Target, a bacterial GTP-binding protein (possibly just one domain of it): MVEYAFTKVLVFSDTRVGVKTFITRYCNAYPENYKPTLGVNIFTLDIKTRKGEKVSIYFWDVAETPIWDSLKPIYYQLADAAVILYDITNVESIARITERCLKIRESSGDIPLMLLGNKVDIEDKREVSKEQGIEIQNRHNISFFEEVSFNTGENVNDALEEFTRIIIDHYRLNRGE

Starting design, a 69-residue minibinder: EEAKERDYMERKKALHEQYYDGLKKARDNYEKNGGDEEALKTAIERIAKKYFAMEKALQEADKKEREEQ

Computed backbone of the complex, before any changes:
């Protein structure tokens, strides 16, 4: 059975809390002393497909402060996929999605993208409609979109399974299969 | 074919682990040497550029092997 390693899957978010929650609850955790890595934090997810394929996904949470600007071109190139996170309770969290999609396409080409709207469990504070998420998905040809809750787990495992399948399919197409 | 693909994936993973180990060593040196931020940034940039070049070379070698079959 083939064991896949997708060693660069970029993660973008305008809110750090959502990224930390995703990493803590769903990824192979690093020690509790989460110190900023040097311009990037790398976290892993091991998942098994329904066909029994073992997949290791290495997420790259690239620091966006100006002191690391010289590293961004290096980090954004040759990515296997990218995940874009926003917060459905905060309309400002979608402000940079277009910029990020354009940068990813420029640096890594036509790789799979996943868009996740976090905090679906807090419907009474919604500021971003599901229709707005779908419109963003269509505008940028994003491979997969879902609203999730990292706090409750709603839709998270299904999204990860579907995105993993999409990444594998993309990899196979690029190998001529 | 599966054996070659398995080898490629193993090499890809090993290369990534070398890169990450390099970053950890640079951080460790930063902490031992009094927190020289410019030396740290220079080391990280050097390590990252080396990793990118090796990753690109690995991908090109794999593509060439597939085309020769």
């Amino acid at each position: 059975m083939v064991e896949y390693a997708f060693t660069k899957v970029l993660v973008f978010s305008d809110t750090r809390v959502g990224v930390k929650t995703f990493i803590t609850r769903y990824c192979n955790a690093y020690p509790e002393n989460y110190k900023p890595t040097l311009g990037v934090n790398i976290f892993t997810l091991d998942i098994k497909t329904r066909k029994g394929e073992k997949v290791s996904i290495y997420f790259w949470d690239v620091a966006e402060t100006p002191i690391w600007d010289s590293l961004k071109p290096i980090y954004y190139q040759l990515a296997d996929a990218a995940v874009i996170l926003y917060d459905i309770t905060n309309v400002e969290s979608i402000a940079r999605i277009t910029e990020r999609c354009l940068k990813i396409r420029e640096s890594s080409g036509d790789i799979p993208l996943m868009l996740l709207g976090n905090k679906v469990d807090i419907e009474d504070k919604r500021e971003v409609s599901k229709e707005q998420g779908i419109e963003i998905q269509n505008r940028h040809n994003i491979s997969f979109f879902e609203e999730v809750s990292f706090n409750t787990g709603e839709n998270v495992n299904d999204a990860l399974e579907e995105f993993t399948r999409i990444i594998i399919d993309h990899y196979r197409l690029n190998r001529g299969e | 074919e599966e054996a070659k693909e398995r080898d490629y994936m193993e090499r890809k993973k090993a290369l990534h682990e070398q890169y990450y180990d390099g970053l950890k060593k640079a951080r460790d040196n930063y902490e031992k040497n009094g927190g020289d931020e410019e030396a740290l940034k220079t080391a990280i940039e050097r390590i990252a550029k080396k990793y990118f070049a090796m990753e690109k070379a690995l991908q090109e070698a794999d593509k060439k092997e597939r085309e020769e079959q």

The binder lays two helices across the target. The first runs along a strand surface bearing target Ala5, Ile42, Tyr58 and Trp60, with its start near target Tyr171 and Arg175. The second meets a helical patch around target Trp68, Leu71 and Ile74. None of these binders has been made or tested, so structures and outcomes alike are computed.

Round 1 is E5L. Binder Glu5, early in the first helix, touches target Val2 and Arg175, hydrogen-bonds to Tyr171 and pairs with Arg172. The predicted binding call is unchanged, so the starting design remains the running best. Leucine rests against target Val2, Tyr4 and Arg175, while binder Glu2 takes over the Arg172 salt bridge, which may cushion the loss.

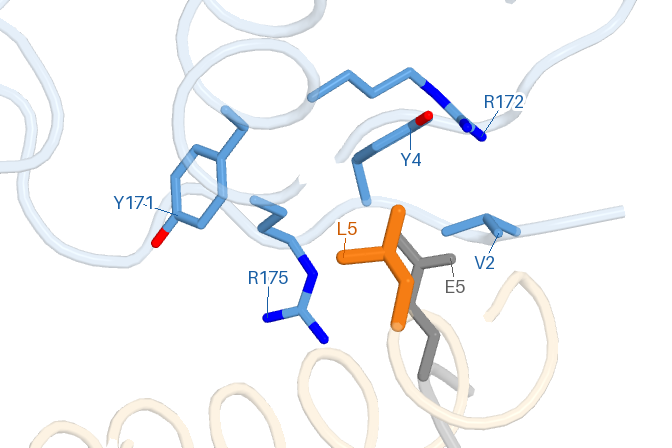
E5L near target Val2, Tyr4, Tyr171, Arg172 and Arg175, with the old side chain gray, the new one orange and target residues blue. Each close-up shows one of several predicted models, with close polar atoms joined by dashes; the text counts only contacts that most of the models share.

Round 2 combines L23I, F52Y and R66K. Leu23 grazes target Leu38 and Val40, Phe52 lies against target Ile74, Gln77 and Leu78, and Arg66 sits by the like-charged target Arg175. The trio is expected to lower affinity sharply. Ile23 has no steady contact, Tyr52 hydrogen-bonds to target Gln77 but leaves Ile74, and Lys66 bonds to the target Arg175 backbone. Lost nonpolar contact may contribute, but no single swap can be blamed.

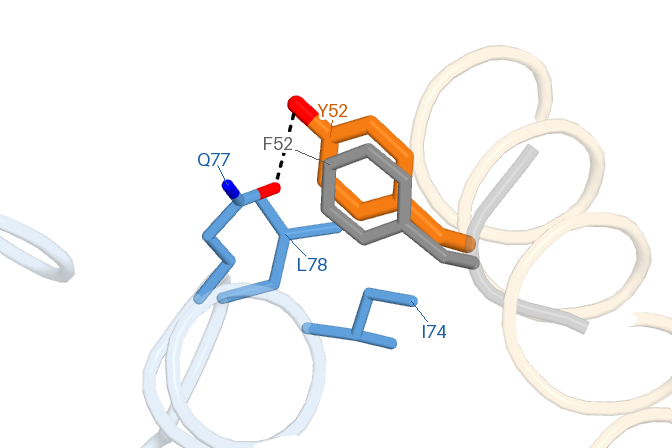
F52Y beside target Ile74, Gln77 and Leu78.

Round 3 is I44Y, in the second helix, where isoleucine touches target Leu38, Trp68 and Leu71. Predicted affinity rises, and this becomes the running best. Tyrosine lies against target Gly39 and Trp68, and binder Tyr30 picks up target Leu38. A broad ring plausibly suits the backbone left exposed by glycine and the aromatic face of tryptophan.

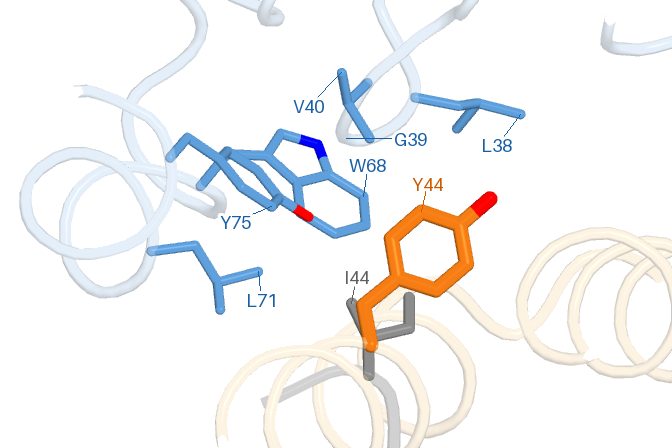
I44Y among target Leu38, Gly39, Trp68 and Leu71.

Round 4 is R27F. Arg27, late in the first helix, touches target Leu38 and hydrogen-bonds to the backbone of target Asn33. Carrying this swap, the binder is predicted to bind less well. Phenylalanine meets target Lys35 and Leu38, but binder Tyr30 and Glu37 lose Leu38, suggesting that a rigid ring fits awkwardly against this loop.

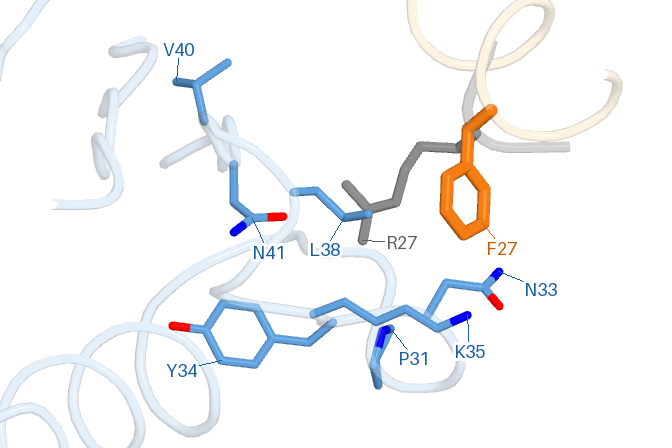
R27F near target Asn33, Lys35 and Leu38.

Round 5 tries R27Y on the same arginine, with its links to target Asn33 and Leu38. Judged against the running best, it confers diminished binding in the model. Tyrosine touches only target Leu38, and binder Tyr44 slips off target Gly39. The hydroxyl offers no rescue, so aromatic bulk again looks like the trouble.

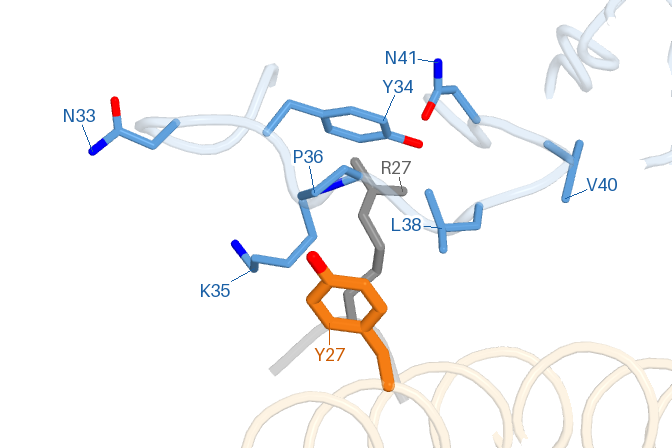
R27Y near target Asn33, Lys35 and Leu38.

Round 6 is E31Q, at a first-helix glutamate that only brushes target Asn33 and Lys35. Put simply, the binder is predicted to stick less tightly. Glutamine just reaches target Asn33, and binder Tyr44 trades target Trp68 for Leu71. Losing a negative charge near the target lysine could matter, though such faint contact makes that tentative.

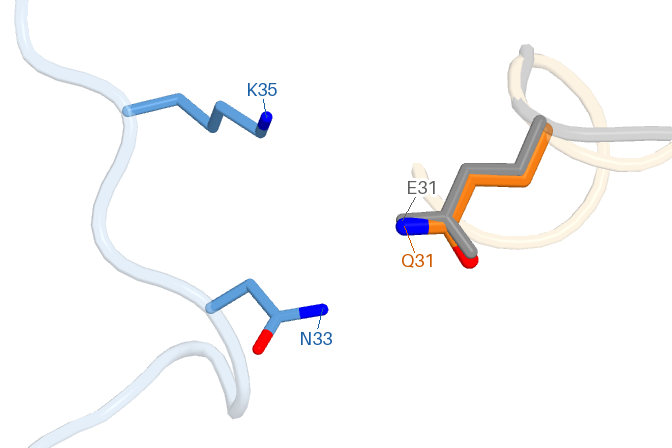
E31Q beside target Asn33 and Lys35.

Round 7 pairs K12I with E37Q. Lys12 touches target Thr7 and forms a salt bridge with Asp80, while Glu37 rests on target Leu38. The computed binding call is greatly weakened. Ile12 keeps target Thr7 but cannot pair with Asp80, and Gln37 only skims target Leu38, Ile67 and Trp68. Either lost charge could be involved.

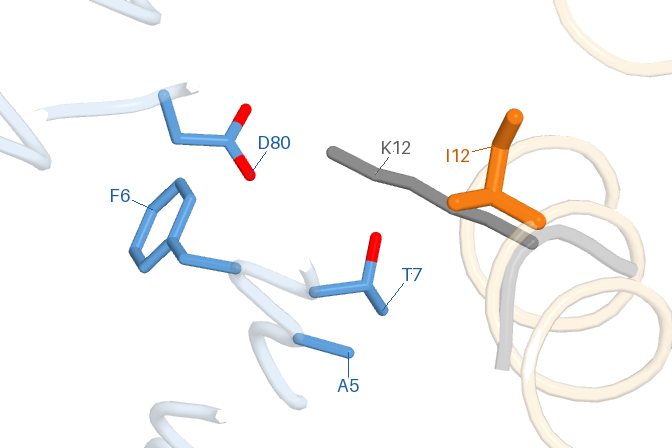
K12I near target Ala5, Thr7 and Asp80.

Round 8 is E45H. Glu45, in the second helix, hydrogen-bonds to target Ser70 and touches Leu71. Histidine here is expected to lower affinity a great deal. It still contacts both target residues, but without the hydrogen bond. A flexible carboxylate probably suits this helix surface better than a ring, though the contacts hardly explain so large a drop.

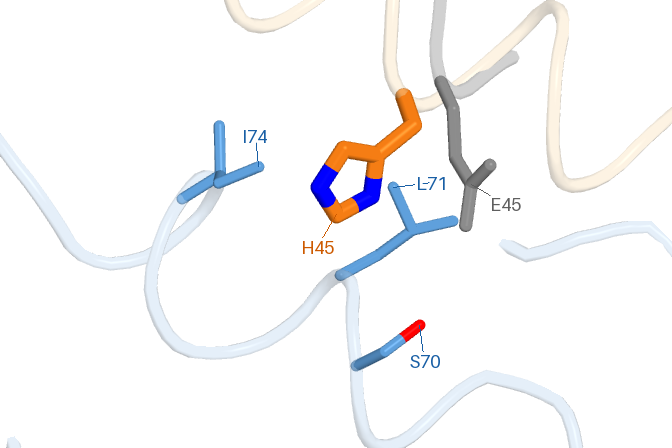
E45H beside target Ser70, Leu71 and Ile74.

Round 9 is H16Q, midway along the first helix, where histidine nestles among target Thr7, Ile42, Tyr58 and Trp60. For this variant, predicted affinity falls. Glutamine retains only target Thr7 and Tyr58. A flexible, polar amide may be a poor match for this largely nonpolar surface.

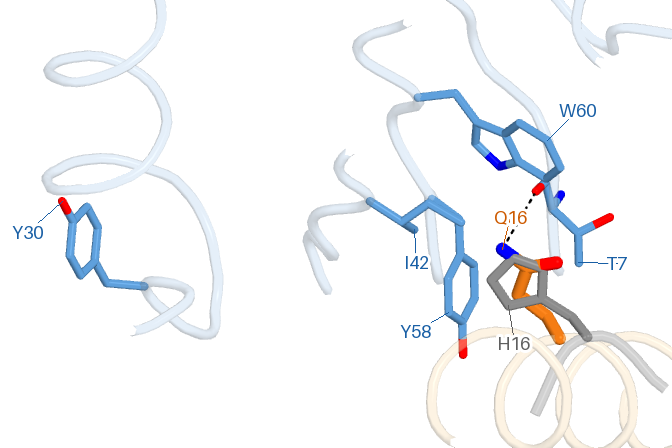
H16Q among target Thr7, Ile42, Tyr58 and Trp60.

Round 10 is E38Q, at a second-helix glutamate on the fringe of target Ile67. Carrying it, the binder is essentially unchanged in modelled binding, and the swap is not kept. Glutamine makes the same glancing contact, so this charge seems to matter little.

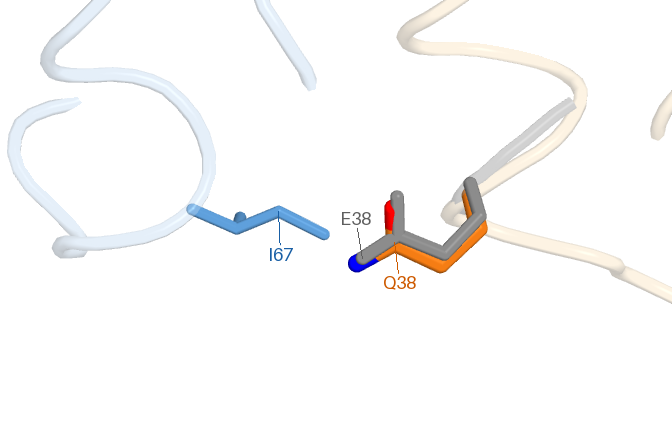
E38Q beside target Ile67.

Round 11 brings M9Q and E55M together. Met9 lies against target Tyr4, Ala5 and Tyr171, while Glu55 brushes target Thr7. The pair confers improved predicted binding, and both carry forward. Gln9 keeps target Tyr4 and hydrogen-bonds to the Ala5 backbone and to Tyr171, while Met55 stays only lightly in touch with target Thr7. An amide suits a strand's exposed backbone, but neither swap is tested alone.

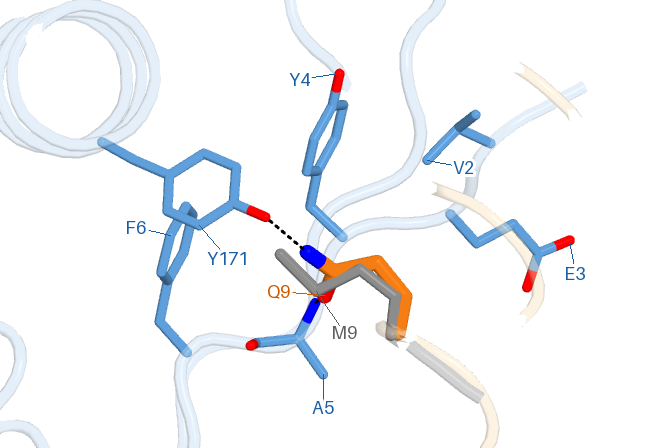
M9Q near target Tyr4, Ala5 and Tyr171.

Round 12 combines L23Q, R27L and F52N. At this point Leu23 grazes target Val40 and Ile42, Arg27 touches target Leu38 and hydrogen-bonds to Asn33 and Asn41, and Phe52 rests on target Ile74. The binder is predicted to stick more tightly, so all three join the running best. Gln23 bonds to the target Val40 backbone. Asn52 bonds to target Lys8 and the Ile74 backbone, and touches Leu78. Leu27 only skims the loop, so arginine's hydrogen bonds appear dispensable in this setting. The amides may help by satisfying backbone groups, though credit belongs to the set.

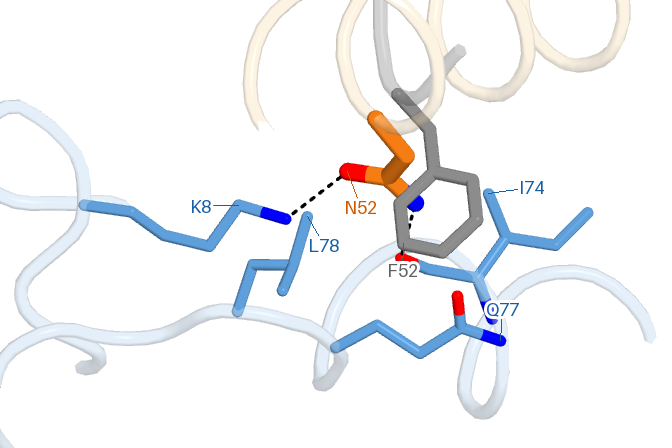
F52N among target Lys8, Ile74, Gln77 and Leu78.

Round 13 pairs H16W with Y51V. His16 touches target Thr7, Ile42, Tyr58 and Trp60, while Tyr51 hydrogen-bonds to target Thr7 and leans on Trp60. The predicted binding call is weakened. Trp16 keeps its target neighbors except Trp60, Val51 has no steady contact, and binder Asn52 loses its bond to target Lys8. Uncovering the target tryptophan from both helices is a possible cause.

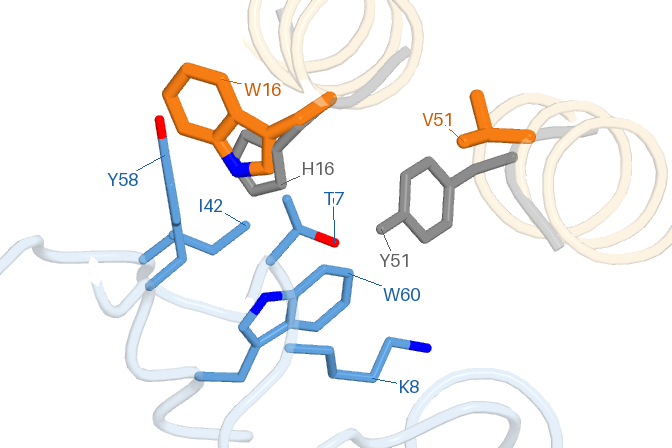
H16W and Y51V around target Thr7, Ile42, Tyr58 and Trp60.

Round 14 groups E5L, Y19M and A61E. Glu5 now touches target Val2 and Tyr4, bonds to Tyr171 and pairs with Arg175. Tyr19 covers target Ile42 and Trp60, and Ala61 makes no lasting contact. These swaps are expected to leave affinity about intact, and are not kept. Leu5 makes only faint contact, Met19 covers the same target pair, and Glu61 stays clear. Nonpolar coverage may be all that binder position 19 needs.

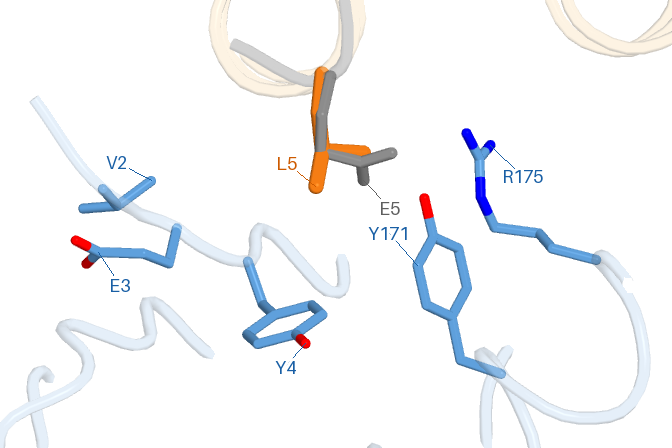
E5L near target Val2, Glu3, Tyr4, Tyr171 and Arg175.

Round 15 combines R6T, Q9A and Q59M. Arg6 brushes target Met1 and Val2, Gln9 touches target Tyr4 and bonds to Ala5 and Tyr171, and Gln59 skims target Leu78. Predicted affinity stays about level, leaving the running best in place. Thr6 bonds to the target Glu3 backbone, Ala9 sits against target Glu3, Tyr4 and Ala5, and Met59 remains peripheral. Either Gln9's hydrogen bonds are modest contributors or the new contacts offset their loss.

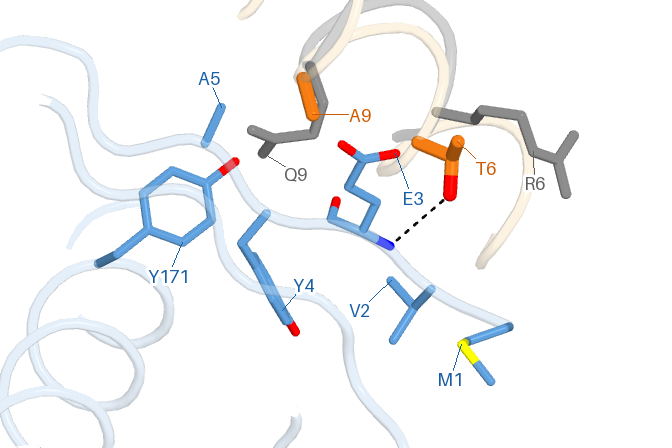
Q9A and R6T near target Val2, Glu3, Tyr4, Ala5 and Tyr171.

Round 16 is H16V, replacing the histidine among target Thr7, Ile42, Tyr58 and Trp60. Carrying it, the binder is about unchanged in predicted binding, and histidine stays. Valine keeps only target Thr7 and Tyr58, just as glutamine did, so lost contacts alone cannot explain round 9. Valine's nonpolar character may help, as may a new bond from binder Glu17 to target Tyr58, though the surrounding design also differs.

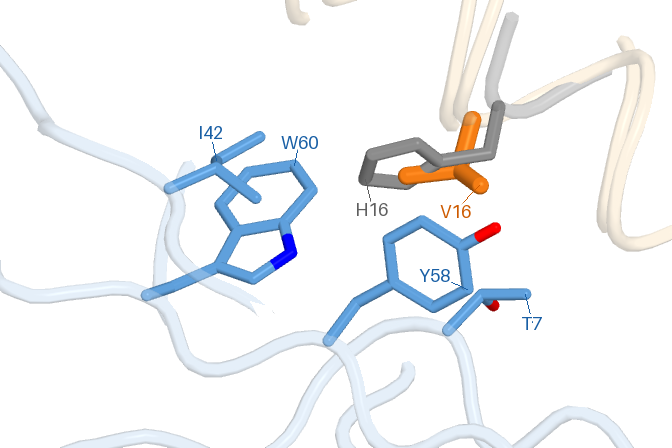
H16V among target Thr7, Ile42, Tyr58 and Trp60.

The overall best is the round 12 design, carrying M9Q, L23Q, R27L, I44Y, F52N and E55M. It is predicted to bind far better than the start, with a confidently modelled interface.

Final design: EEAKERDYQERKKALHEQYYDGQKKALDNYEKNGGDEEALKTAYERIAKKYNAMMKALQEADKKEREEQ

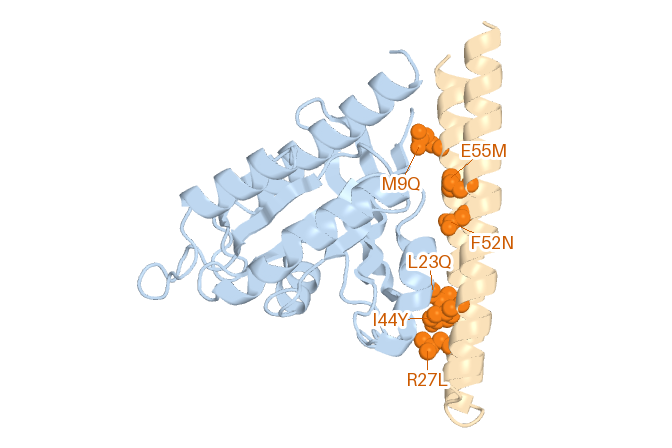
The final complex, with the target pale blue, the binder pale orange and side chains that differ from the start as orange spheres.

For this target, the predictions favor nonpolar coverage bordered by hydrogen bonds. The clearest single gain is tyrosine at binder position 44, against target Gly39 and Trp68. Over the strand surface around target Trp60, they favor histidine or valine at binder 16, tyrosine or possibly methionine at 19, and keeping Tyr51. Amides at binder 9, 23 and 52 reach the backbone of target Ala5, Val40 and Ile74, although each arrived with other swaps.

The predictions also favor keeping binder Glu45 by the target's Leu71 helix, Glu31 near target Lys35 and, less certainly, Lys12 and Glu37. Binder positions 5 and 38 look tolerant. The choices to avoid are aromatic rings at binder 27, histidine at 45, and glutamine at 16 or 31.